# Antibody Fv mutants against the HigB toxin

The target was the bacterial toxin HigB: MCPGLSCRLIIDTCKYTQYTKTVIKTFRHKGLEDFFKQGSKAGIQPPHAGRLRLQLAKLDASKNHQDMNLPGWKLHPLAGNLKDHWAVWVNGNWRLIFTFDNGDAILVDYQDYH

The starting Fv, numbered sequentially along each chain, was: VH: EVQLQQSGPELVKPGASVKISCKASGYDFTDRSMNWMKQSPEKSLEWIGEIFIYKGKSTDNQKFKAKATLTVDKSSSTAYMQLKSLTSEDSAVYYCARFFNAYWGQGTSVTVSS VL: DIVLTQSPASLAVSLGQRATISCRASESISYDDTSVLQWYQQKPGQPPKVLIYATSILNSGVPARFSGSGSGTDFSLNIHPVEEDDIAMYFCQQDYNDQLTFGGGTKLEIK

The predicted pose of the binder on its target:
């Protein structure tokens, strides 16, 4: 309740509820984290840089795994110790792996699944 | 809420320099890169460069390498772009935008007149 | 640099009809079957706002009447049905090989 404000002002404020943007919070893969935060390609496969940049940018704007369901990315769930984790294809056997916590992407990983 | 607040309009003479600020809030400033764009009245948007905040390293558009210098001040969560040796061709609106270009500053108008 | 050529430069469309904006890249901007082509909307006095990522992916909160398609070098933005709120400039943008370029823009008006 907003004391001293009219109901119209309160209603208008509630009607325009601020939208909290989601973000990537944590990484499991240090090389990928360095690529995302610093542009360093030392810890990733250099030919993957362009696709990874796009996939990470999309993930940074995503609320849940379904936002990563894009043509050619082959979004799929993982099992076992990675239950509730999802992966998209980067190139060949490489995967970008993630899960969500309260709308934020977490434990973002980058693995060669041979 | 992520916000990028740019400094106000600049009216400057040919040959001068100007430094535009972009103050970030609502996220960890060092966790994302910052992009700078130019928009002239007669031209499309042009990318000037991207600065990765943590180490202050930039990737520049070759066209702007002699014109623009990108820097950051981590303690104030502020990115800067300095434009030097101004000419009428530099009259434009300049934007900062956070990595993936999903969050933009409000723009800074620079007018170069004799 | 990869040049993006938009057409038309200006487009007038009746309310409720379809607007189609083209963007042609001077070379391929794809990693496999993913094209790194974004679409932006810019209303007067405002910064650009991203509508579509990677050719066809709507940004959060963007109405379903916006859609994108294309592959290789030829891309389109579609707005159907066109509403009054859609009066704006539209830009395509690519992010291939760490060098960003934008199309020349298309002005959408209601006739």
């Amino acid at each position: 309740m907003c004391p001293g404000l009219s109901c119209r002002l309160i209603i208008d404020t509630c009607k325009y509820t601020q939208y909290t943007k989601t973000v990537i919070k944590t990484f499991r893969h240090k090389g990928l984290e360095d690529f995302f935060k610093q542009g360093s390609k030392a810890g990733i496969q250099p030919p993957h840089a362009g696709r990874l940049r796009l996939q990470l940018a999309k993930l940074d704007a995503s609320k849940n795994h379904q936002d990563m369901n894009l043509p050619g990315w082959k979004l799929h769930p993982l099992a076992g110790n990675l239950k509730d984790h999802w992966a998209v294809w980067v190139n060949g056997n490489w995967r970008l792996i993630f899960t969500f916590d309260n709308g934020d992407a977490i434990l973002v990983d980058y693995q060669d699944y041979h | 809420e992520v916000q990028l607040q740019q400094s106000g309009p600049e009216l400057v003479k040919p040959g001068a320099s100007v430094k535009i600020s972009c103050k970030a809030s609502g996220y960890d400033f060092t966790d994302r890169s910052m992009n700078w764009m130019k928009q002239s009245p007669e031209k499309s948007l042009e990318w000037i460069g991207e600065i990765f905040i943590y180490k202050g390293k930039s990737t520049d558009n070759q066209k702007f390498k002699a014109k623009a210098t990108l820097t950051v001040d981590k303690s104030s969560s502020t990115a800067y772009m300095q434009l030097k040796s101004l000419t009428s061709e530099d009259s434009a609106v300049y934007y900062c935008a956070r990595f993936f270009n999903a969050y933009w500053g409000q723009g800074t108008s620079v007018t170069v007149s004799s | 640099d990869i040049v993006l050529t938009q057409s038309p430069a200006s487009l007038a469309v009746s309310l409720g009809q379809r607007a189609t904006i083209s963007c042609r890249a001077s070379e391929s901007i794809s990693y496999d079957d993913t094209s790194v082509l974004q679409w932006y909307q810019q209303k007067p006095g405002q910064p650009p706002k991203v509508l579509i990522y990677a050719t066809s992916i709507l940004n959060s909160g963007v109405p379903a009447r916006f859609s994108g398609s294309g592959s290789g070098t030829d891309f389109s933005l579609n707005i159907h049905p066109v509403e009054e709120d859609d009066i704006a400039m539209y830009f395509c943008q690519q992010d291939y090989n760490d060098q960003l370029t934008f199309g020349g823009g298309t002005k959408l008006e209601i006739k």

All structures and changes in binding described here were predicted, and none was measured.

1. The first mutant combined heavy-chain F to G at position 52 with light-chain T to D at position 34. It ranked better than the starting Fv and became the template. In CDR-L1, T34 had hydrogen-bonded to target R51, whereas D34 formed a salt bridge with that arginine and a hydrogen bond to target W73. In CDR-H2, F52 had lain against target Q38 and G39, while the glycine only grazed Q38. The Fv shifted, giving up the salt bridge from heavy-chain E50 to target R53 but gaining backbone hydrogen bonds from heavy-chain S33 and I53 to target K37 and Q38. Charge pairing and a closer backbone approach may both have helped.

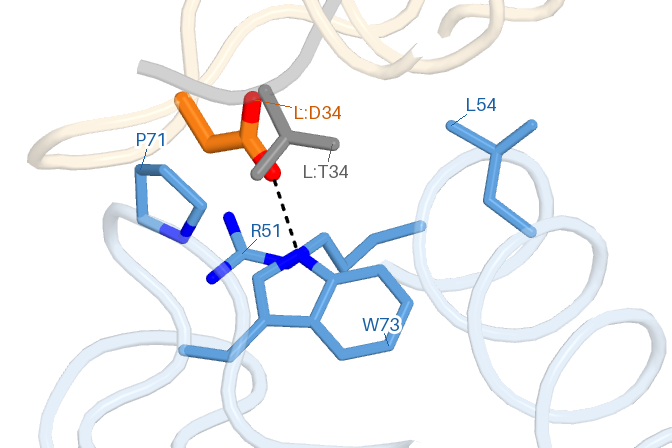
Light-chain T to D at position 34 with target R51, L54, P71 and W73, showing the old side chain in gray, the new one in orange and target residues in blue. Here and below, any dashes link polar atoms that lie close in one sampled model; a bond that most other predictions lack is treated as absent in the text.

2. Two heavy-chain mutations, R to I at position 32 and R to K at position 98, ranked far worse than the template. R32 in CDR-H1 had rested on target F36 and formed a salt bridge with target D60, which R98 in CDR-H3 only brushed. Isoleucine cannot make that bridge, but the mutant could not be placed reliably on the target, so the cause remained uncertain.

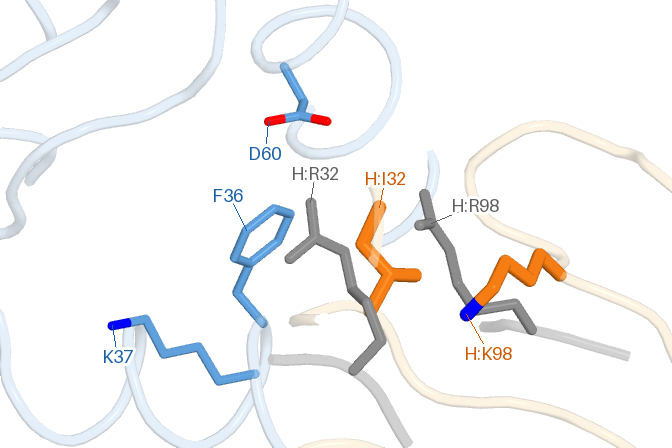
Heavy-chain R to I at position 32 and R to K at position 98, with target F36, K37 and D60.

3. On its own, heavy-chain R to W at position 32 also ranked far worse. No dependable complex emerged. This template apparently relied on the arginine, perhaps because it both covered target F36 and paired with D60, and an uncharged ring could do only the first.

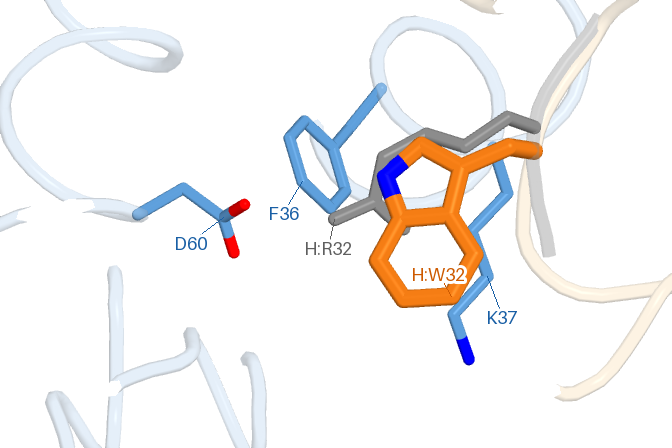
Heavy-chain R to W at position 32, with target F36, K37 and D60.

4. This mutant carried heavy-chain Y to F at position 27 and Y to D at position 54, plus light-chain D to G at position 32 and I to D at position 57. It ranked worse. In CDR-L2, I57 had lain against target L70 and W73; the aspartate kept L70 and gained a salt bridge to target K58, but left W73. Heavy-chain D54 kept the backbone hydrogen bond to target Q38 without the tyrosine's packing, and position 27 made no lasting contact either way. Light-chain G32 lost a hydrogen bond to the target G92 backbone, and neighbouring D33 lost its salt bridge to target K74. The new charge pair may not have repaid the lost nonpolar contact.

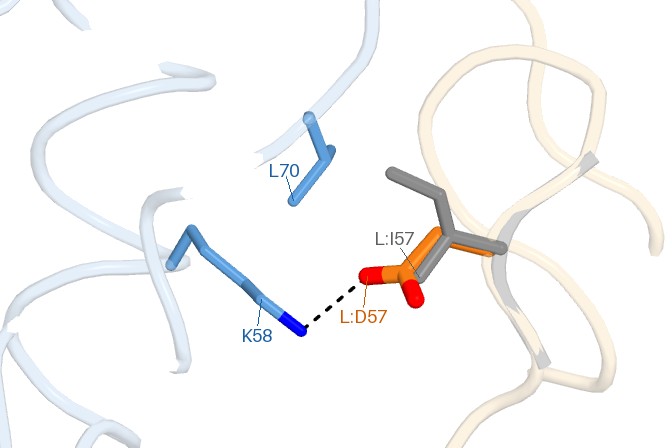
Light-chain I to D at position 57, with target K58 and L70 and the old binder laid onto the new pose.

5. Light-chain D to S at position 32 and D to Y at position 33 left the ranking about the same. The serine hydrogen-bonded to target N91 instead of the G92 backbone, and the tyrosine traded a salt bridge with target K74 for contact with W89. This stretch of CDR-L1 seemed able to exchange partners at little cost. The template was kept.

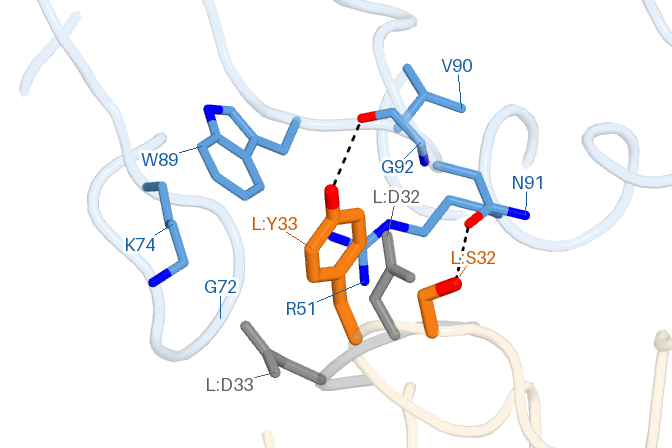
Light-chain D to S at position 32 and D to Y at position 33, with target residues including K74, W89, N91 and G92.

6. With light-chain V to L at position 36, the mutant ranked about level with the template and was not adopted. The valine had touched target G50, R51 and L54. Leucine kept G50 and R51, but both it and light-chain Q38 lost touch with L54, so the larger side chain brought no extra coverage of this helix.

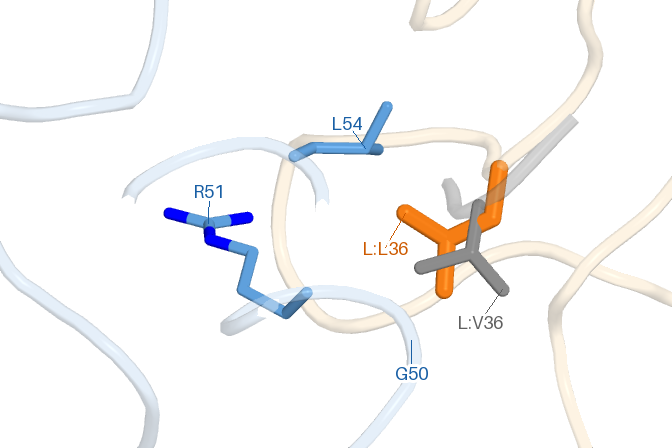
Light-chain V to L at position 36, with target G50, R51 and L54.

7. Four heavy-chain mutations came together: R to L at position 32, S to A at position 33, I to T at position 53 and F to H at position 99. The mutant ranked far worse. In the template, S33 and I53 had bonded through their backbones to target K37 and Q38, and F99 had no stable partner. The new complex was too uncertain to interpret. Removing R32 and its bridge to target D60 was a plausible cause, given mutant 3, but the other mutations could not be judged separately.

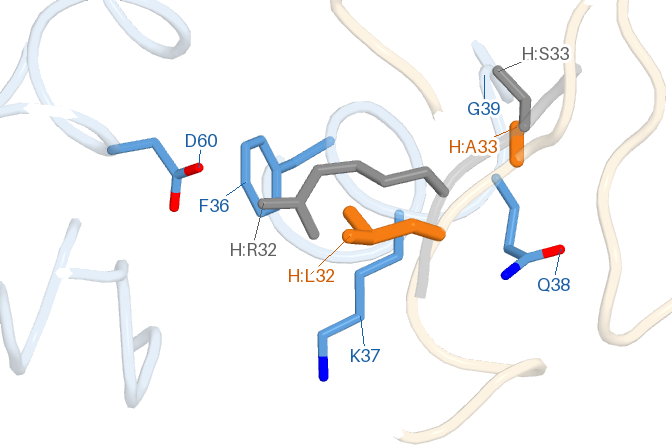
Heavy-chain R to L at position 32 and S to A at position 33, with target F36, K37, Q38, G39 and D60.

8. Heavy-chain F to N at position 100 ranked worse. This CDR-H3 phenylalanine had nestled among target F36, R53, L56 and A57, and asparagine reached only A57. Heavy-chain F99 picked up contact with F36, yet a small polar side chain was probably a poor substitute for a ring on this largely nonpolar patch.

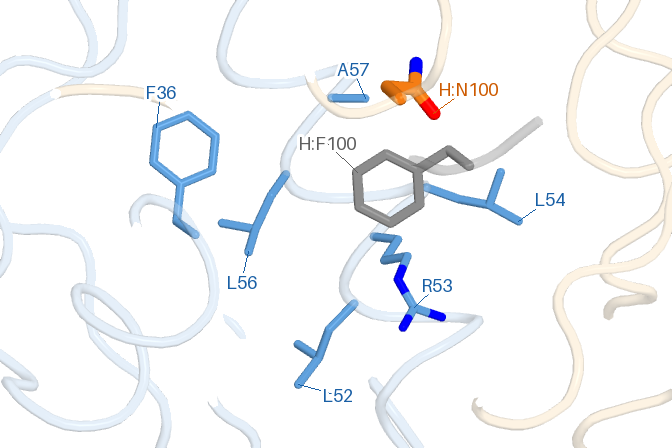
Heavy-chain F to N at position 100, with target residues including F36, R53, L56 and A57.

9. Light-chain D to G at position 32, paired with Y to K at framework position 53, made no clear difference to the ranking. The glycine dropped the hydrogen bond to target G92, and the lysine only skimmed target L54, where the tyrosine had rested. Light-chain A54 came into contact with that leucine, possibly compensating. The bridge from light-chain D33 to target K74 again disappeared without evident penalty, and the template stayed.

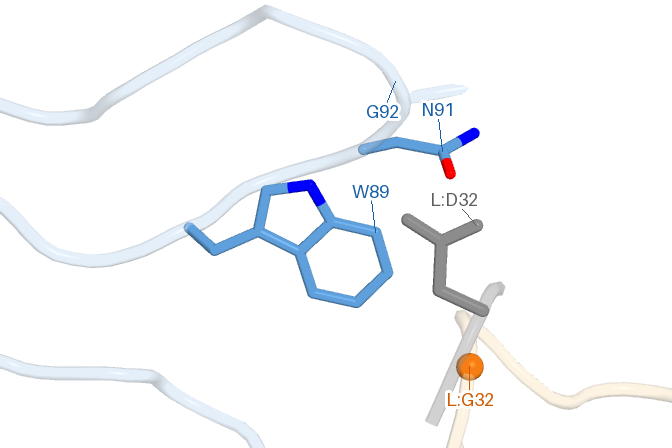
Light-chain D to G at position 32, with target W89, N91 and G92.

10. The heavy chain received T to S at position 30, G to D at position 52, K to Q at position 55 and R to K at position 98. This combination ranked far worse. T30 and K55 had made backbone hydrogen bonds to target Q38, G52 had sat just beside it, and R98 had only brushed target D60. An aspartate at 52 might have crowded the approach to Q38, but without a trustworthy model of the complex no single mutation could be blamed.

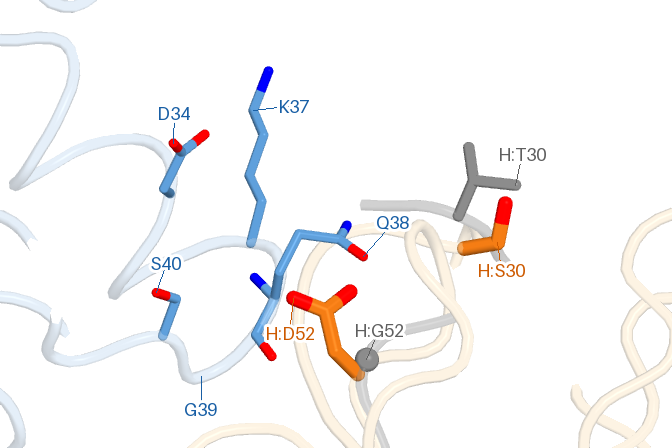
Heavy-chain T to S at position 30 and G to D at position 52, laid onto the template's pose, with target D34, K37, Q38, G39 and S40.

11. Heavy-chain D to E at position 31, F to S at position 99 and F to Q at position 100, together with light-chain D to L at position 32, ranked worse. The longer E31 reached target K37 and formed a salt bridge. S99 made only glancing contact with target F36, as did light-chain L32 with target V90 and N91. Like the asparagine in mutant 8, Q100 kept only target A57, which again suggested that the phenylalanine's patch suited a nonpolar side chain.

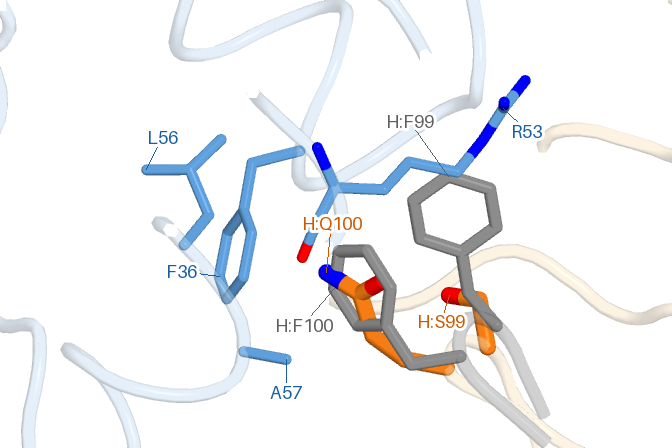
Heavy-chain F to S at position 99 and F to Q at position 100, with target F36, R53, L56 and A57 and the old binder laid onto the new pose.

12. The next mutant had heavy-chain T to N at position 30, S to V at position 33, I to L at position 53 and K to N at position 55, and it ranked worse. Positions 30, 53, 54 and 55 all lost their backbone hydrogen bonds to target Q38, and position 33 lost its bond to the target K37 backbone. V33 still touched Q38, and N55 bonded to it through its side chain. Although the lost bonds used main-chain atoms, the side chains probably determined whether the loops could sit where those bonds formed.

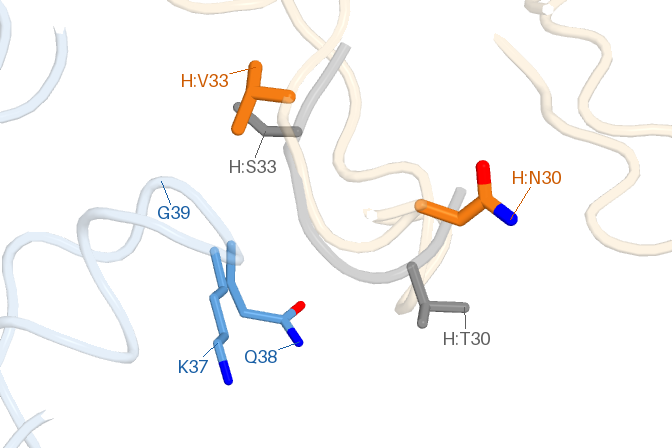
Heavy-chain T to N at position 30 and S to V at position 33, with target K37, Q38 and G39.

13. Combining heavy-chain T to V at position 30, R to N at position 32 and F to L at position 100 with light-chain D to Y at position 98 gave a mutant that ranked far worse. Its placement on the target was unresolved. It lacked the charges that had paired heavy-chain R32 with target D60 and light-chain D98, in CDR-L3, with target K41. It also lacked the ring at 100 and altered a residue bonded to target Q38. Any of these could have contributed.

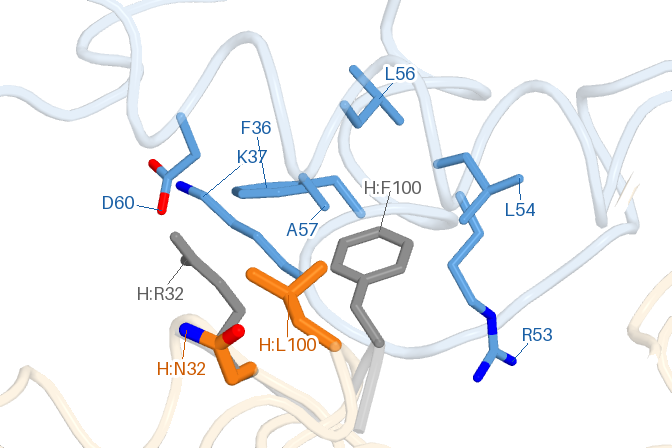
Heavy-chain R to N at position 32 and F to L at position 100, with target residues including F36, R53, A57 and D60.

14. The ranking was essentially unchanged by light-chain Y to L at position 31 and D to P at position 33. The leucine stayed against target R51 but lost the tyrosine's contact and hydrogen bond with target P47. The proline touched target R51 and G72 instead of pairing with K74. This part of CDR-L1 again appeared tolerant, and neither mutation was kept.

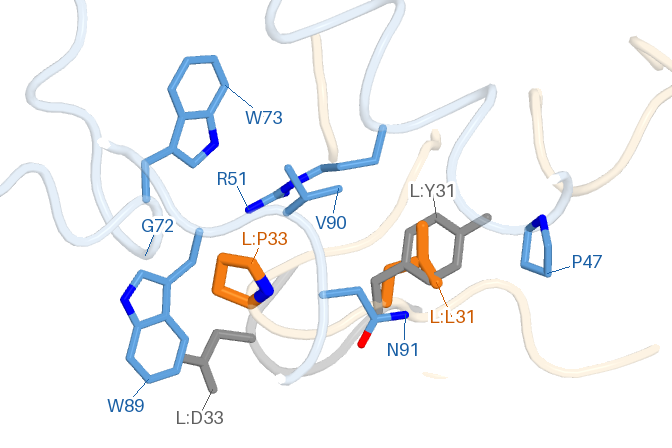
Light-chain Y to L at position 31 and D to P at position 33, with target residues including P47, R51, G72 and W73.

15. Heavy-chain I to T at position 53 and F to R at position 99 ranked better, giving a new template. T53 kept the backbone hydrogen bond to target Q38 and added one from its side chain. Where F99 had found no steady partner, R99 hydrogen-bonded to the backbone of target F35 and F36. The carbonyls exposed at the end of a helix suit a long, positively charged donor. The Fv also moved, bringing light-chain Y31 against target G50 and drawing heavy-chain F100 away from target L56. Either mutation, or both, could have produced the gain.

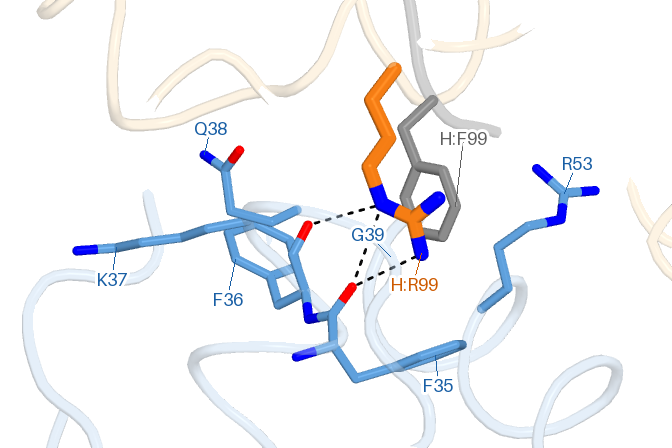
Heavy-chain F to R at position 99, with target F35, F36, K37, Q38, G39 and R53.

16. A single light-chain mutation, I to L at position 57, ranked better and was carried forward. Both side chains lay against target K58 and L70, so the contacts did not readily explain the result. Leucine may have fitted the surface more comfortably. Elsewhere, heavy-chain R98 was no longer close to the like-charged target K21, and light-chain A54 lost contact with target L54.

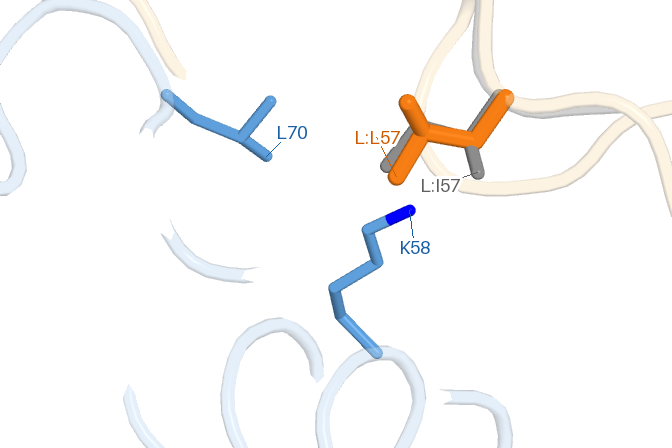
Light-chain I to L at position 57, with target K58 and L70 and the old binder laid onto the new pose.

17. With heavy-chain D to W at position 31 and R to H at position 99, the mutant ranked far worse. W31 spread over target F27, F36 and K37 but gave up the aspartate's salt bridge to K37. H99 no longer sat as a like charge beside target R53, but it also lost the hydrogen bonds to the target F35 and F36 backbone. The Fv shifted, breaking the side-chain bond from heavy-chain T53 to target Q38 and a salt bridge from light-chain D32 to target R51. The added aromatic contact probably could not replace these polar interactions.

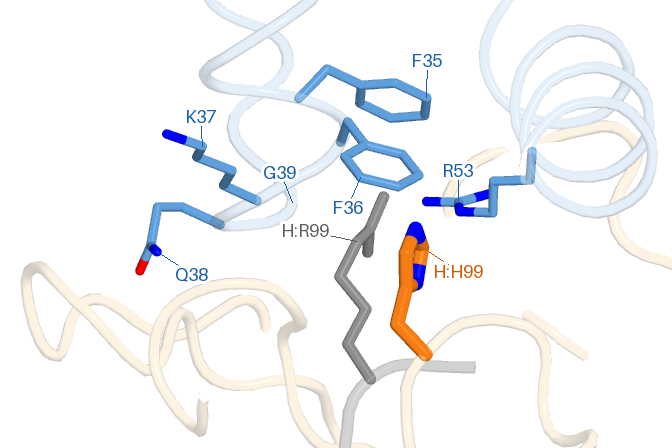
Heavy-chain R to H at position 99, with target F35, F36, K37, Q38, G39 and R53.

18. This mutant combined heavy-chain R to W at position 32, S to A at position 33 and A to K at position 102 with light-chain D to K at position 33. It ranked better and became the template. W32 gave up the salt bridge to target D60 and lay across target F36 and K37, while A33 preserved the serine's contacts with K37 and Q38. Neither new lysine made lasting contact with the target. As the Fv resettled, heavy-chain D31 exchanged its bridge to K37 for a backbone hydrogen bond to Q38. The same tryptophan had ranked far worse in mutant 3, so its effect depended on context. Heavy-chain R99 and T53 may now have held this region in place, although the accompanying mutations could also have been responsible.

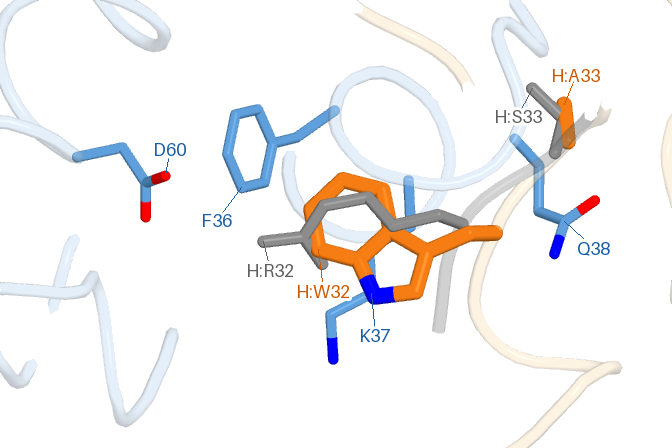
Heavy-chain R to W at position 32 and S to A at position 33, with target F36, K37, Q38 and D60.

Mutant 18 was the best design overall. It carried the mutations from mutants 1, 15, 16 and 18, ranked far better than the starting Fv and had a confidently predicted interface.

Its sequence was: VH: EVQLQQSGPELVKPGASVKISCKASGYDFTDWAMNWMKQSPEKSLEWIGEIGTYKGKSTDNQKFKAKATLTVDKSSSTAYMQLKSLTSEDSAVYYCARRFNKYWGQGTSVTVSS VL: DIVLTQSPASLAVSLGQRATISCRASESISYDKDSVLQWYQQKPGQPPKVLIYATSLLNSGVPARFSGSGSGTDFSLNIHPVEEDDIAMYFCQQDYNDQLTFGGGTKLEIK

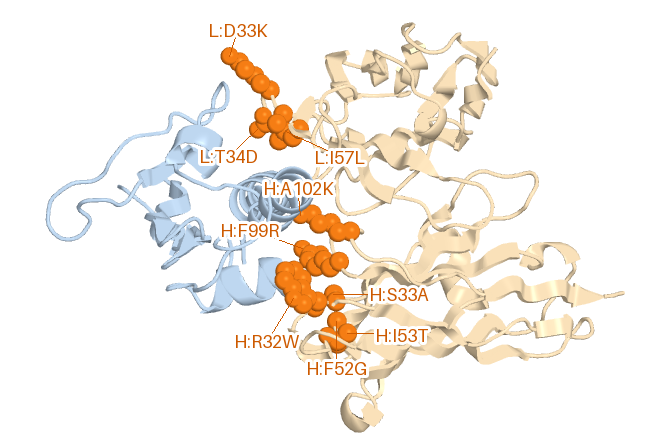
The final complex, with the target in pale blue, the binder in pale orange and side chains that differ from the start as orange spheres.

On the heavy chain, the predictions favored hydrogen bonding to the target stretch from F35 to Q38. This came from the backbone at positions 30, 31, 33 and 53, threonine at 53 and arginine at 99, with small residues at 33 and 52. They also favored an aromatic ring at 100, against target F36, R53 and A57. Position 32 covered target F36, and tryptophan there was favored only in a design that already had R99 and T53.

On the light chain, the favored design met the target's basic residues with aspartates: D34 and D32 at R51, D95 at R53 and D98 at K41. Of these, only D34 was introduced by mutation, and D32 had been replaceable in an earlier template, as had positions 31, 33 and 36. Leucine was preferred to isoleucine at 57, against target K58 and L70.

The predictions disfavored polar side chains at heavy-chain 100 and removal of heavy-chain R32 from the early template. They also disfavored combinations that broke the hydrogen bonds to target F35 through Q38 or put an acid at light-chain 57. A new salt bridge did not rescue mutants that gave up nonpolar contact elsewhere.